Researcher: How does a nanobody grip a surface where exposed charges of both signs lie beside small hydrophobic patches? Burying a polar group costs hydration, so it needs a partner. The target here is serine acetyltransferase from the Terrabacteria group, possibly one domain of it.

Target sequence: MKLFGAEIPTSVPVGEGFELAHGGFGVVVHSKSQIGKRVKIYPGVTLGRADIYRPASESRFEGIVIEDDVILAPGAKVLCKEGVLMVRRGTVVGANAVLLESTGENEIWAGMPARCVGKRE

Starting nanobody: DVQLQASGGGSVQAGGSLRLSCVASQNISRFFSLGWYRQVPGSQRERVALIVNENIEYAGSVEGRFTISRDNAKNSIYLQMNNLKPEDSAVYYCRAVGSGKYWGQGTQVTVSS

Computed backbone of the complex, before any changes:
């Protein structure tokens, strides 16, 4: 029994094969997000603004795109200050990583702030 | 490669209206976001109106006066500008975001008092 579920606005496009591991407990997704095919999101993941100290009328945040085959490990925070942050196809964002910038394809990102630490496969 | 062609600018008196159009070379239904930006000389380009998914947002200075819309069949986005003010004078640019970030050429809007 979970006390909180995931918060994913119905306006967020979600691709075929999307998996919300363990029911997505603690997952929060900003309405300006897009989730690709076969994405897997673990509990505690946040897709959100990095500029939360600004009123929405002054924010330069424009969105977050999670491309196909991305894995967002438990507790990963994808935080965008301005423009559009892209997590490119096949990339893994590690557990509790704080991702503040767009990635390349098939990369592995870890740490706080996250850095690319390798390639997938 | 995506090409964006903006048009519809011109000169009008304060209180007047203009309609900007932007035609894309590719199917606009595939883009994550579509929008209009403007720039006056010496300033940074600023967001005017944005469509992200099904959400539409406006800069506070234009809300209630400007309307962004799109026509997927014509691969076009529009900006209807009503009750224009001299401070709306700028070069207006359309933008699309998908796999990359694409800008149209500007179209000048001049509003005289």

Modeller: Every structure and every effect on binding here is a computational judgement, not a measurement. Numbering runs sequentially along each chain, without an antibody scheme. Each round makes swaps in the parent, the best binder so far.

Researcher: What happens with N53T in CDR2 and S99V in CDR3?

Modeller: Predicted binding is greatly reduced, and no reliable pose emerges. In the parent, N53 rests on target P13 and hydrogen-bonds to the backbone of target S31 and S33, while S99 bonds to target R88 through its own backbone. Threonine may be too short to replace the amide, though either swap could be responsible.

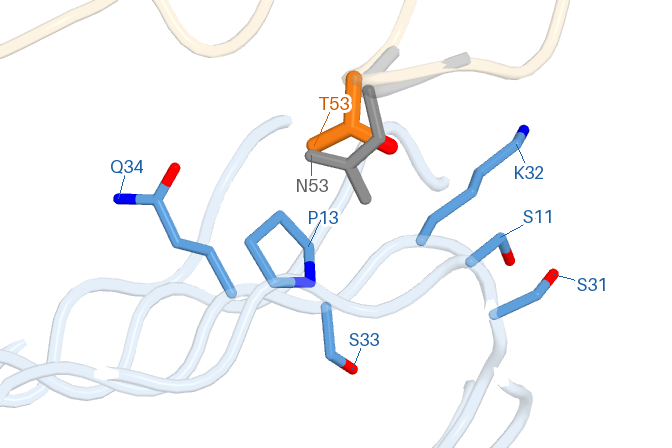
N53T is overlaid on the parent's pose near target P13, S31 and S33, with the old side chain gray, the new one orange and target residues blue. Here and below, any dashes link polar atoms that lie close in one sampled model; the text follows the consensus of the predictions, so the two can differ.

Researcher: What about E57P in CDR2 with R95K in CDR3?

Modeller: Computed binding goes down sharply, leaving the placement uncertain. The parent has two salt bridges here, E57 to target K32 and R95 to target E62. Lysine keeps its charge, whereas proline removes one and constrains the backbone, making it the likelier culprit.

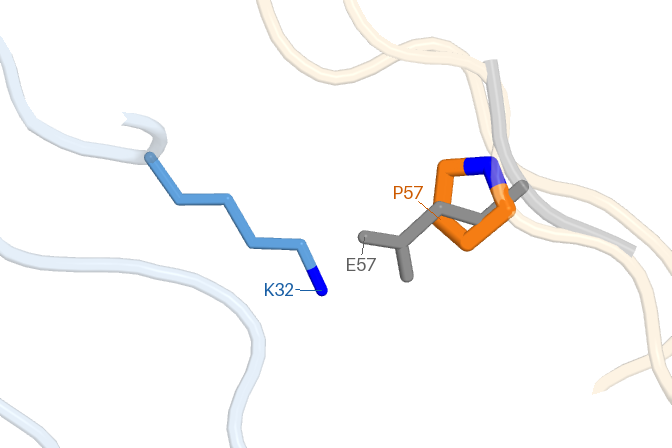
E57P is overlaid on the parent's pose beside target K32.

Researcher: And F32I in CDR1, together with S99T?

Modeller: Predicted binding is much reduced, with no dependable pose. The binder's F32 lies across target K32, S33, Q34, G63, V65 and V84. Isoleucine is hydrophobic too, but may not cover that patch as a flat ring does. The share due to S99T is unknown.

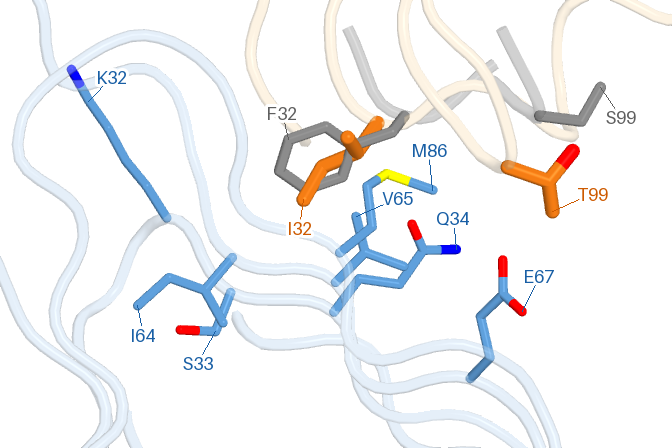
F32I and S99T are shown with target K32, Q34, V65, E67 and M86.

Researcher: How does F32S fare with L50V in CDR2?

Modeller: Computed binding drops steeply, and the complex is unresolved. Serine gives up the ring, and valine shortens the side chain that leaned on target E62. Both plausibly leave gaps.

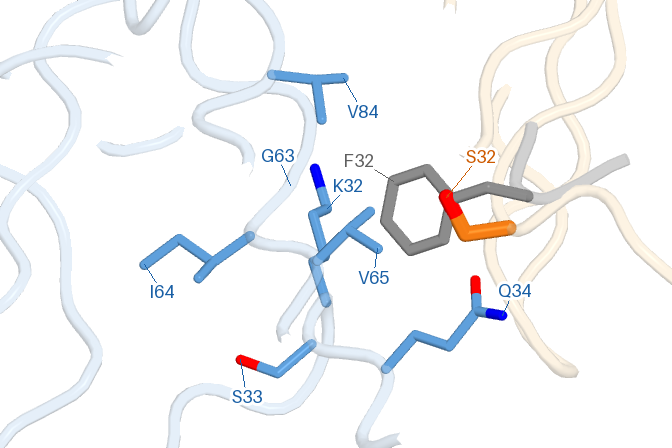
F32S is shown among target K32, Q34, G63, V65 and V84.

Researcher: What do F32W and E57L do?

Modeller: They greatly reduce predicted binding, and no trustworthy pose remains. Tryptophan may be too bulky for the space F32 fills, but leucine also removes the charge paired with target K32, so the causes are entangled.

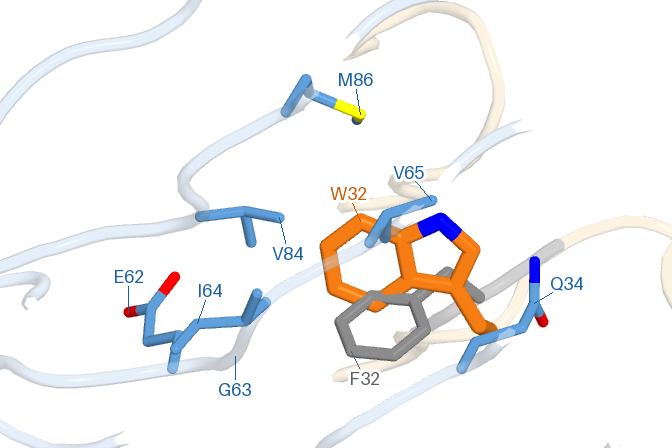
F32W is overlaid on the parent's pose near target Q34, G63, V65 and V84.

Researcher: Then F32Y, with V97E in CDR3?

Modeller: Computed binding goes far down, without a settled pose. The binder's F32 and V97 both touched target V84. Adding a hydroxyl and a carboxylate near that nonpolar side chain could cost hydration with little return.

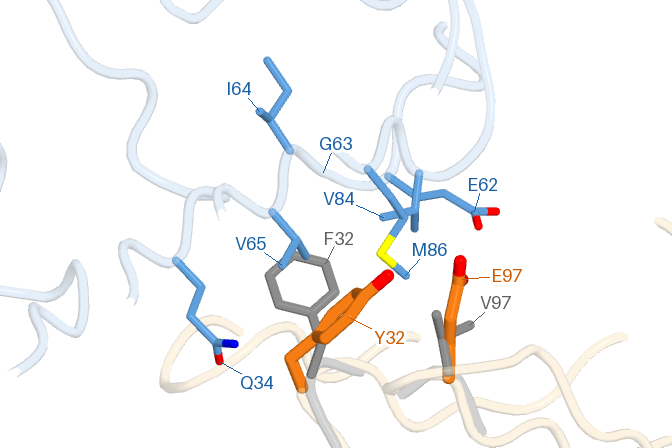
F32Y and V97E are overlaid on the parent's pose near target V65, V84 and M86.

Researcher: What comes of E54S and E57D in CDR2, plus S99R?

Modeller: Predicted binding is improved, and this becomes the parent. R99 keeps the backbone bond to target R88 and adds a salt bridge to target E105, which serine could not make. D57 still pairs with target K32, and the binder's N55 now rests against that lysine. S54 grazes target S11, where E54 had no steady partner. Meanwhile, binder V97 loosens from target V84, and framework R47 loses its bond to target S59. The new salt bridge is an attractive explanation, but it is not isolated.

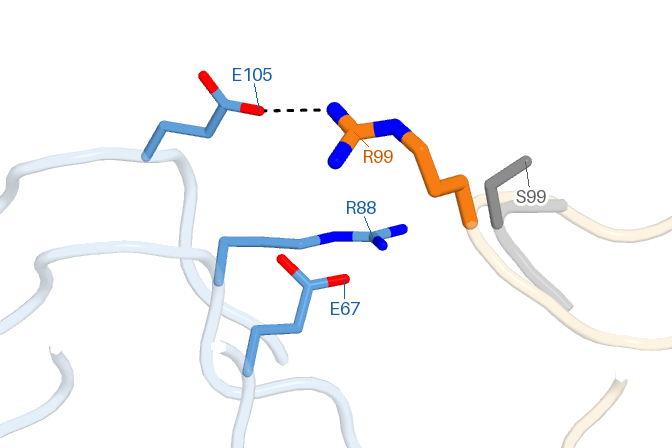
S99R is shown with target E67, R88 and E105.

Researcher: What about D57Q, R95Y and V97F?

Modeller: Computed binding goes down, and the nanobody sits differently. Q57 and Y95 both hydrogen-bond to target E62, Q57 through the target's backbone, while F97 presses on target G83 and V84. The salt bridges from 57 and 95 are gone, and these neutral contacts apparently do not compensate.

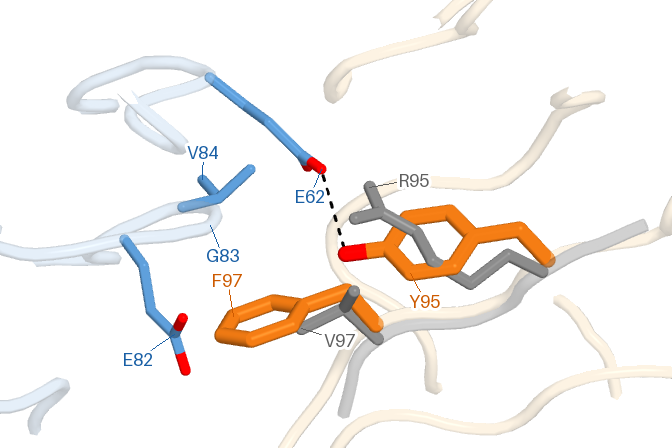
V97F and R95Y are shown near target E62, G83 and V84, with the parent overlaid on the new pose.

Researcher: And R30S in CDR1 with D57E?

Modeller: Predicted binding is essentially unchanged, so the parent stays. Neither side chain at binder position 30 holds a steady contact. E57 keeps the salt bridge and lies along target K32, while binder N55 loses touch with it. Framework R47 gains bonds to the backbone of target S59 and F61 but approaches the like-charged K32. Either acid seems workable at 57.

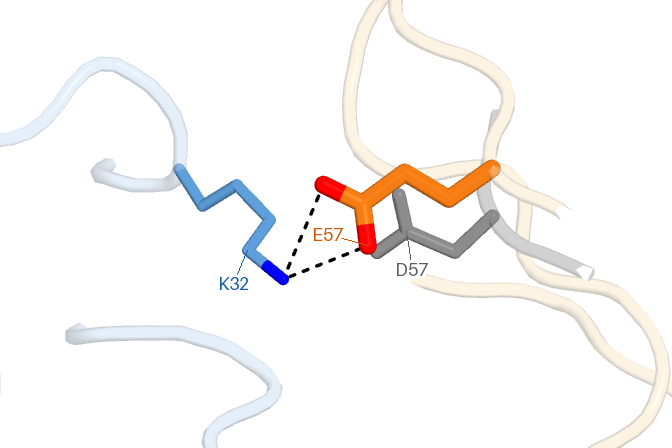
D57E is shown beside target K32.

Researcher: What follows from G98Q and G100R in CDR3?

Modeller: Computed binding goes up, and both are carried forward. Q98 only brushes target M86, as glycine did, and R100 has no steady contact. Elsewhere, binder N55 gains a hydrogen bond to target S31, and R99 gains a salt bridge to target E67, though it nears the positive R88. Replacing two flexible glycines might steady the loop, but their direct contacts do not explain the gain.

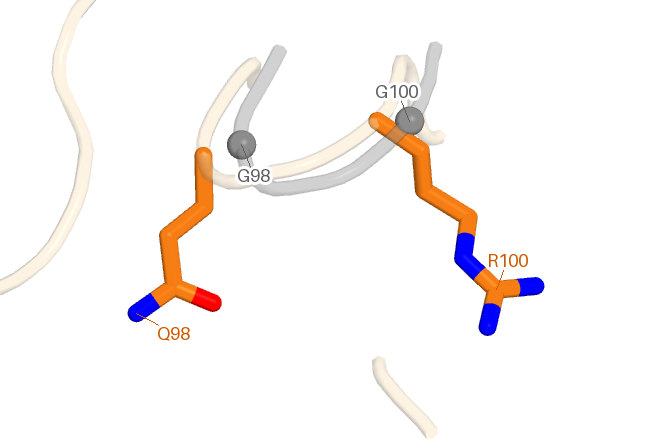
G98Q and G100R are shown with no target residue close enough to draw.

Researcher: How about I28L in CDR1 with R95K?

Modeller: Predicted binding is improved, giving a new parent. Position 28 makes no steady contact before or after. K95 preserves the salt bridge to target E62, and framework R47 now lies against E62 and forms a second one. Perhaps the slimmer lysine makes room. Its acceptability here also points toward proline as the earlier problem, although the parent has changed.

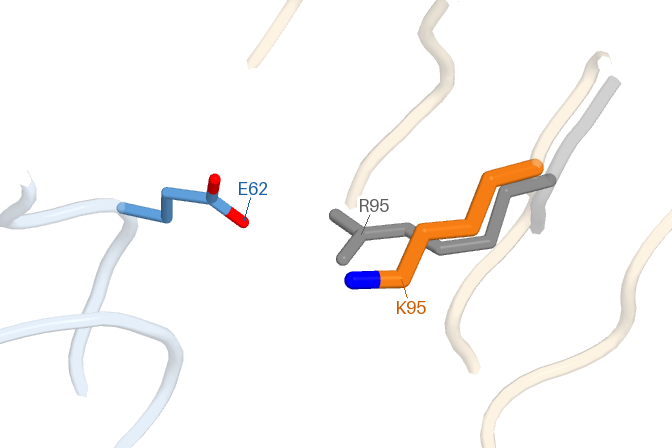
R95K is shown beside target E62.

Researcher: What happens with N53A and R99Y?

Modeller: Computed binding falls heavily, and no pose can be trusted. Alanine lacks the amide with which N53 bonded to the target's backbone, and much of the surface it laid on target S11 and P13. Tyrosine cannot replace R99's salt bridges to target E67 and E105. Either loss might suffice.

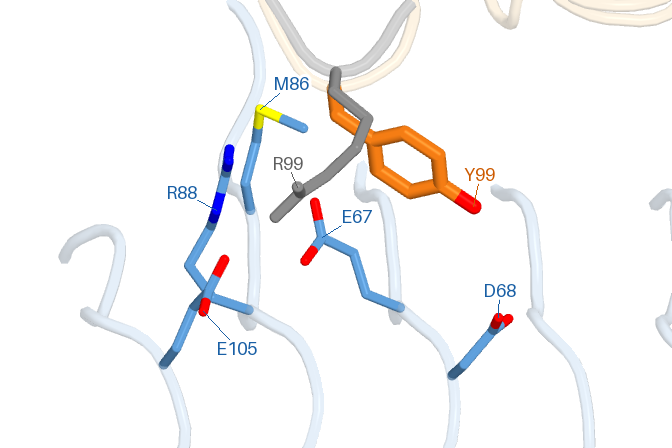
R99Y is shown with target E67, D68, R88 and E105.

Researcher: And N53I with S54H?

Modeller: Predicted binding is strongly reduced, with the pose undetermined. Isoleucine is near asparagine in size, but its side chain cannot hydrogen-bond to target S31 or S33. Histidine also adds bulk where S54 just skimmed target S11, so the blame cannot be assigned.

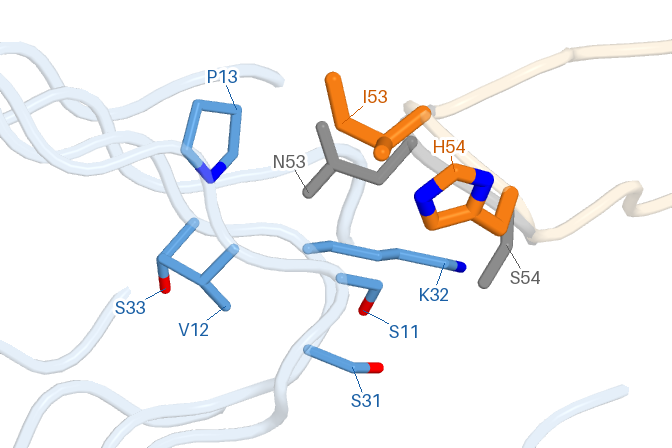
N53I and S54H are overlaid on the parent's pose near target S11, P13, S31 and S33.

Researcher: What do D57E, Q98G and R99A do together?

Modeller: Computed binding goes down a long way. A99 retains the backbone bond to target R88 but loses both salt bridges. E57 still pairs with target K32, and G98 still grazes target M86. Binder N55 lets go of target S31 and K32, while R47 nears that lysine and V97 regains target V84. Since D57E was tolerated before, the CDR3 swaps are the stronger suspects.

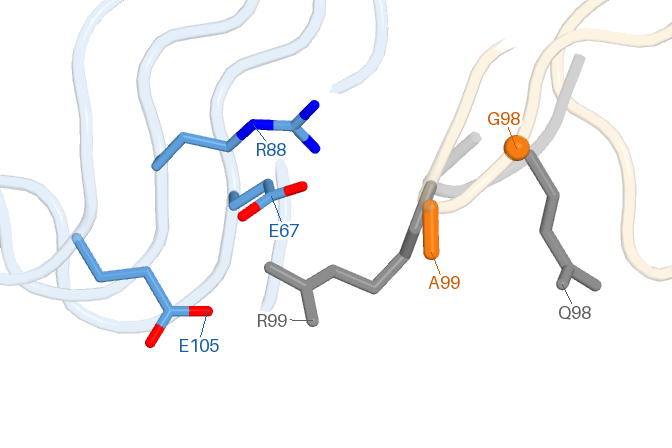
R99A and Q98G are shown with target E67, R88 and E105.

Researcher: How does N55Y in CDR2 fare with R99Y?

Modeller: Predicted binding is greatly reduced. Y55 leans on target S31 but loses N55's hydrogen bond there and its contact with target K32, and binder N53 slips off target S11. Y99 keeps only the backbone bond to target R88. As with alanine, that bond survives without the salt bridges, suggesting that charge matters at 99, though Y55 may contribute to the drop.

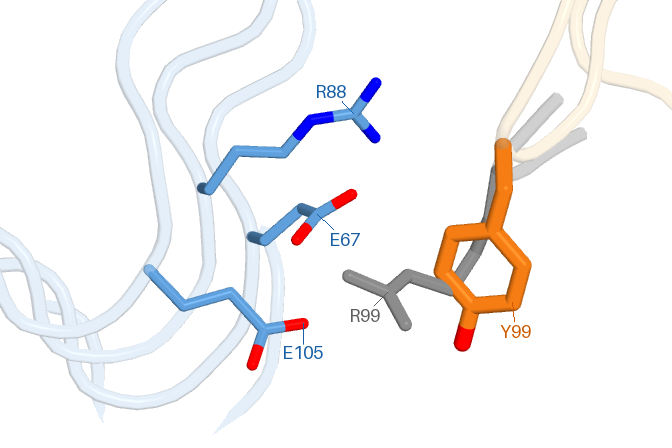
R99Y is shown with target E67, R88 and E105.

Researcher: What about N53T with N55F?

Modeller: Computed binding plunges, leaving no credible pose. Both amides that bonded to the target's S31 to S33 stretch disappear. That stretch probably needs precisely placed polar partners, which a shorter threonine and a nonpolar ring would struggle to supply.

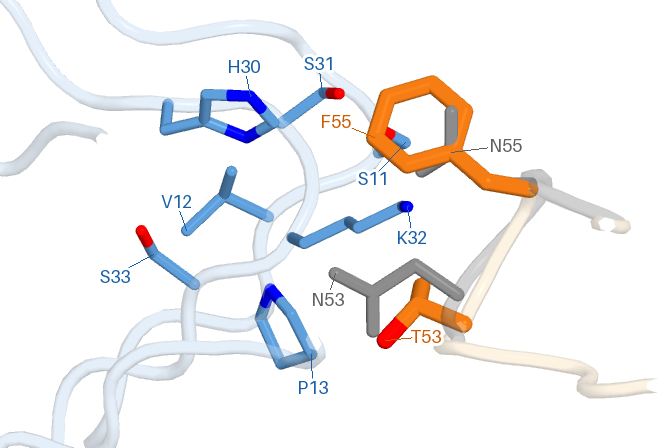
N53T and N55F are overlaid on the parent's pose near target P13, S31, K32 and S33.

Researcher: And S54G with V97P?

Modeller: Predicted binding is sharply reduced, and the placement is unclear. S54 and V97 made only glancing contact with target S11 and M86 respectively, which hardly explains this. Glycine may loosen CDR2, or proline may distort CDR3.

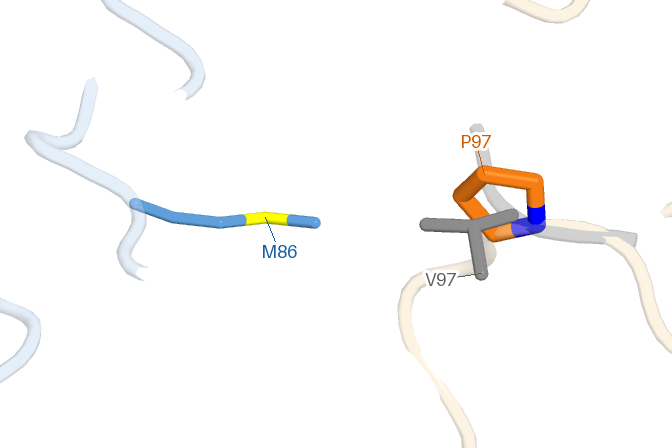
V97P is overlaid on the parent's pose near target M86.

Researcher: What comes of N55D and Q98K?

Modeller: Computed binding goes up, and both swaps enter the parent. D55 has nearly asparagine's shape, keeps the hydrogen bond to target S31 and the contact with target K32, and adds a salt bridge to that lysine alongside binder D57. K98 merely brushes target M86, like Q98. The contacts favor D55 as the cause, without separating the two.

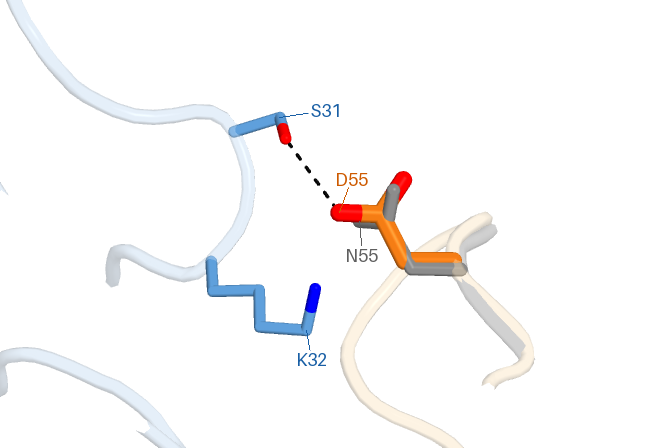
N55D is shown with target S31 and K32.

Researcher: What happens with F32Y and S54A?

Modeller: Predicted binding is reduced by a large margin. Y32 still touches target Q34, V65 and V84, and its backbone bonds to Q34, but it loses F32's contacts with target K32, S33 and G63. A54 grazes target S11 just as serine did. The hydroxyl may unseat the ring, although an effect of alanine is not excluded.

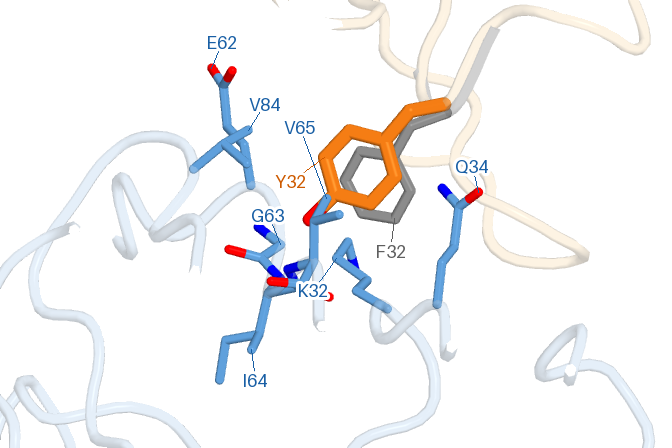
F32Y is shown among target K32, Q34, G63, V65 and V84.

Researcher: Which design stands best overall?

Modeller: The parent that gained N55D and Q98K. Relative to the start it carries I28L, E54S, N55D, E57D, R95K, G98K, S99R and G100R. Its predicted binding is greatly improved, and its modelled interface is confident.

Final nanobody: DVQLQASGGGSVQAGGSLRLSCVASQNLSRFFSLGWYRQVPGSQRERVALIVNSDIDYAGSVEGRFTISRDNAKNSIYLQMNNLKPEDSAVYYCKAVKRRKYWGQGTQVTVSS

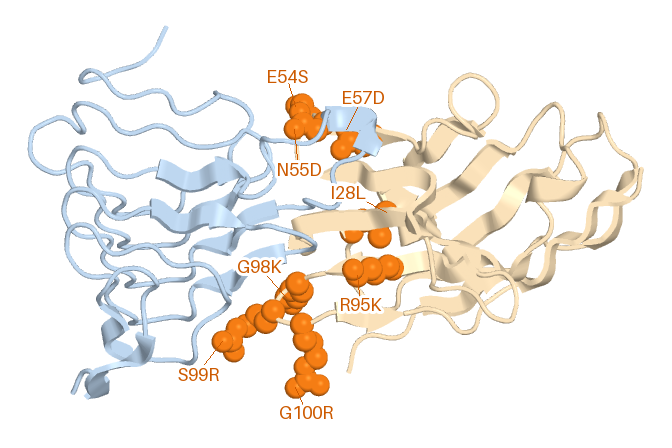
The whole final complex shows the target in pale blue and the binder in pale orange, with side chains that differ from the start as orange spheres.

Researcher: So what does this target want from a binder?

Modeller: The predictions favor phenylalanine at binder position 32, over the target patch around G63, V65 and V84, and asparagine at 53, facing the backbone of target S31 and S33. Every variant replacing either fared far worse, though always with another swap alongside.

Around these, they favor matched charges. Target K32 takes aspartate at 55 and an acid at 57, with binder V52 against it. Target E62 takes a positive side chain at 95, lysine in the best design, supported by binder R47, Y37 and L50. Target E67 and E105 take arginine at 99, despite the nearby target R88 and R89.

They argue against neutralizing those charges, putting aromatic rings at 55, or introducing proline at 57 or 97. The gains came from keeping the ring and the amide in place while the charged contacts around them grew.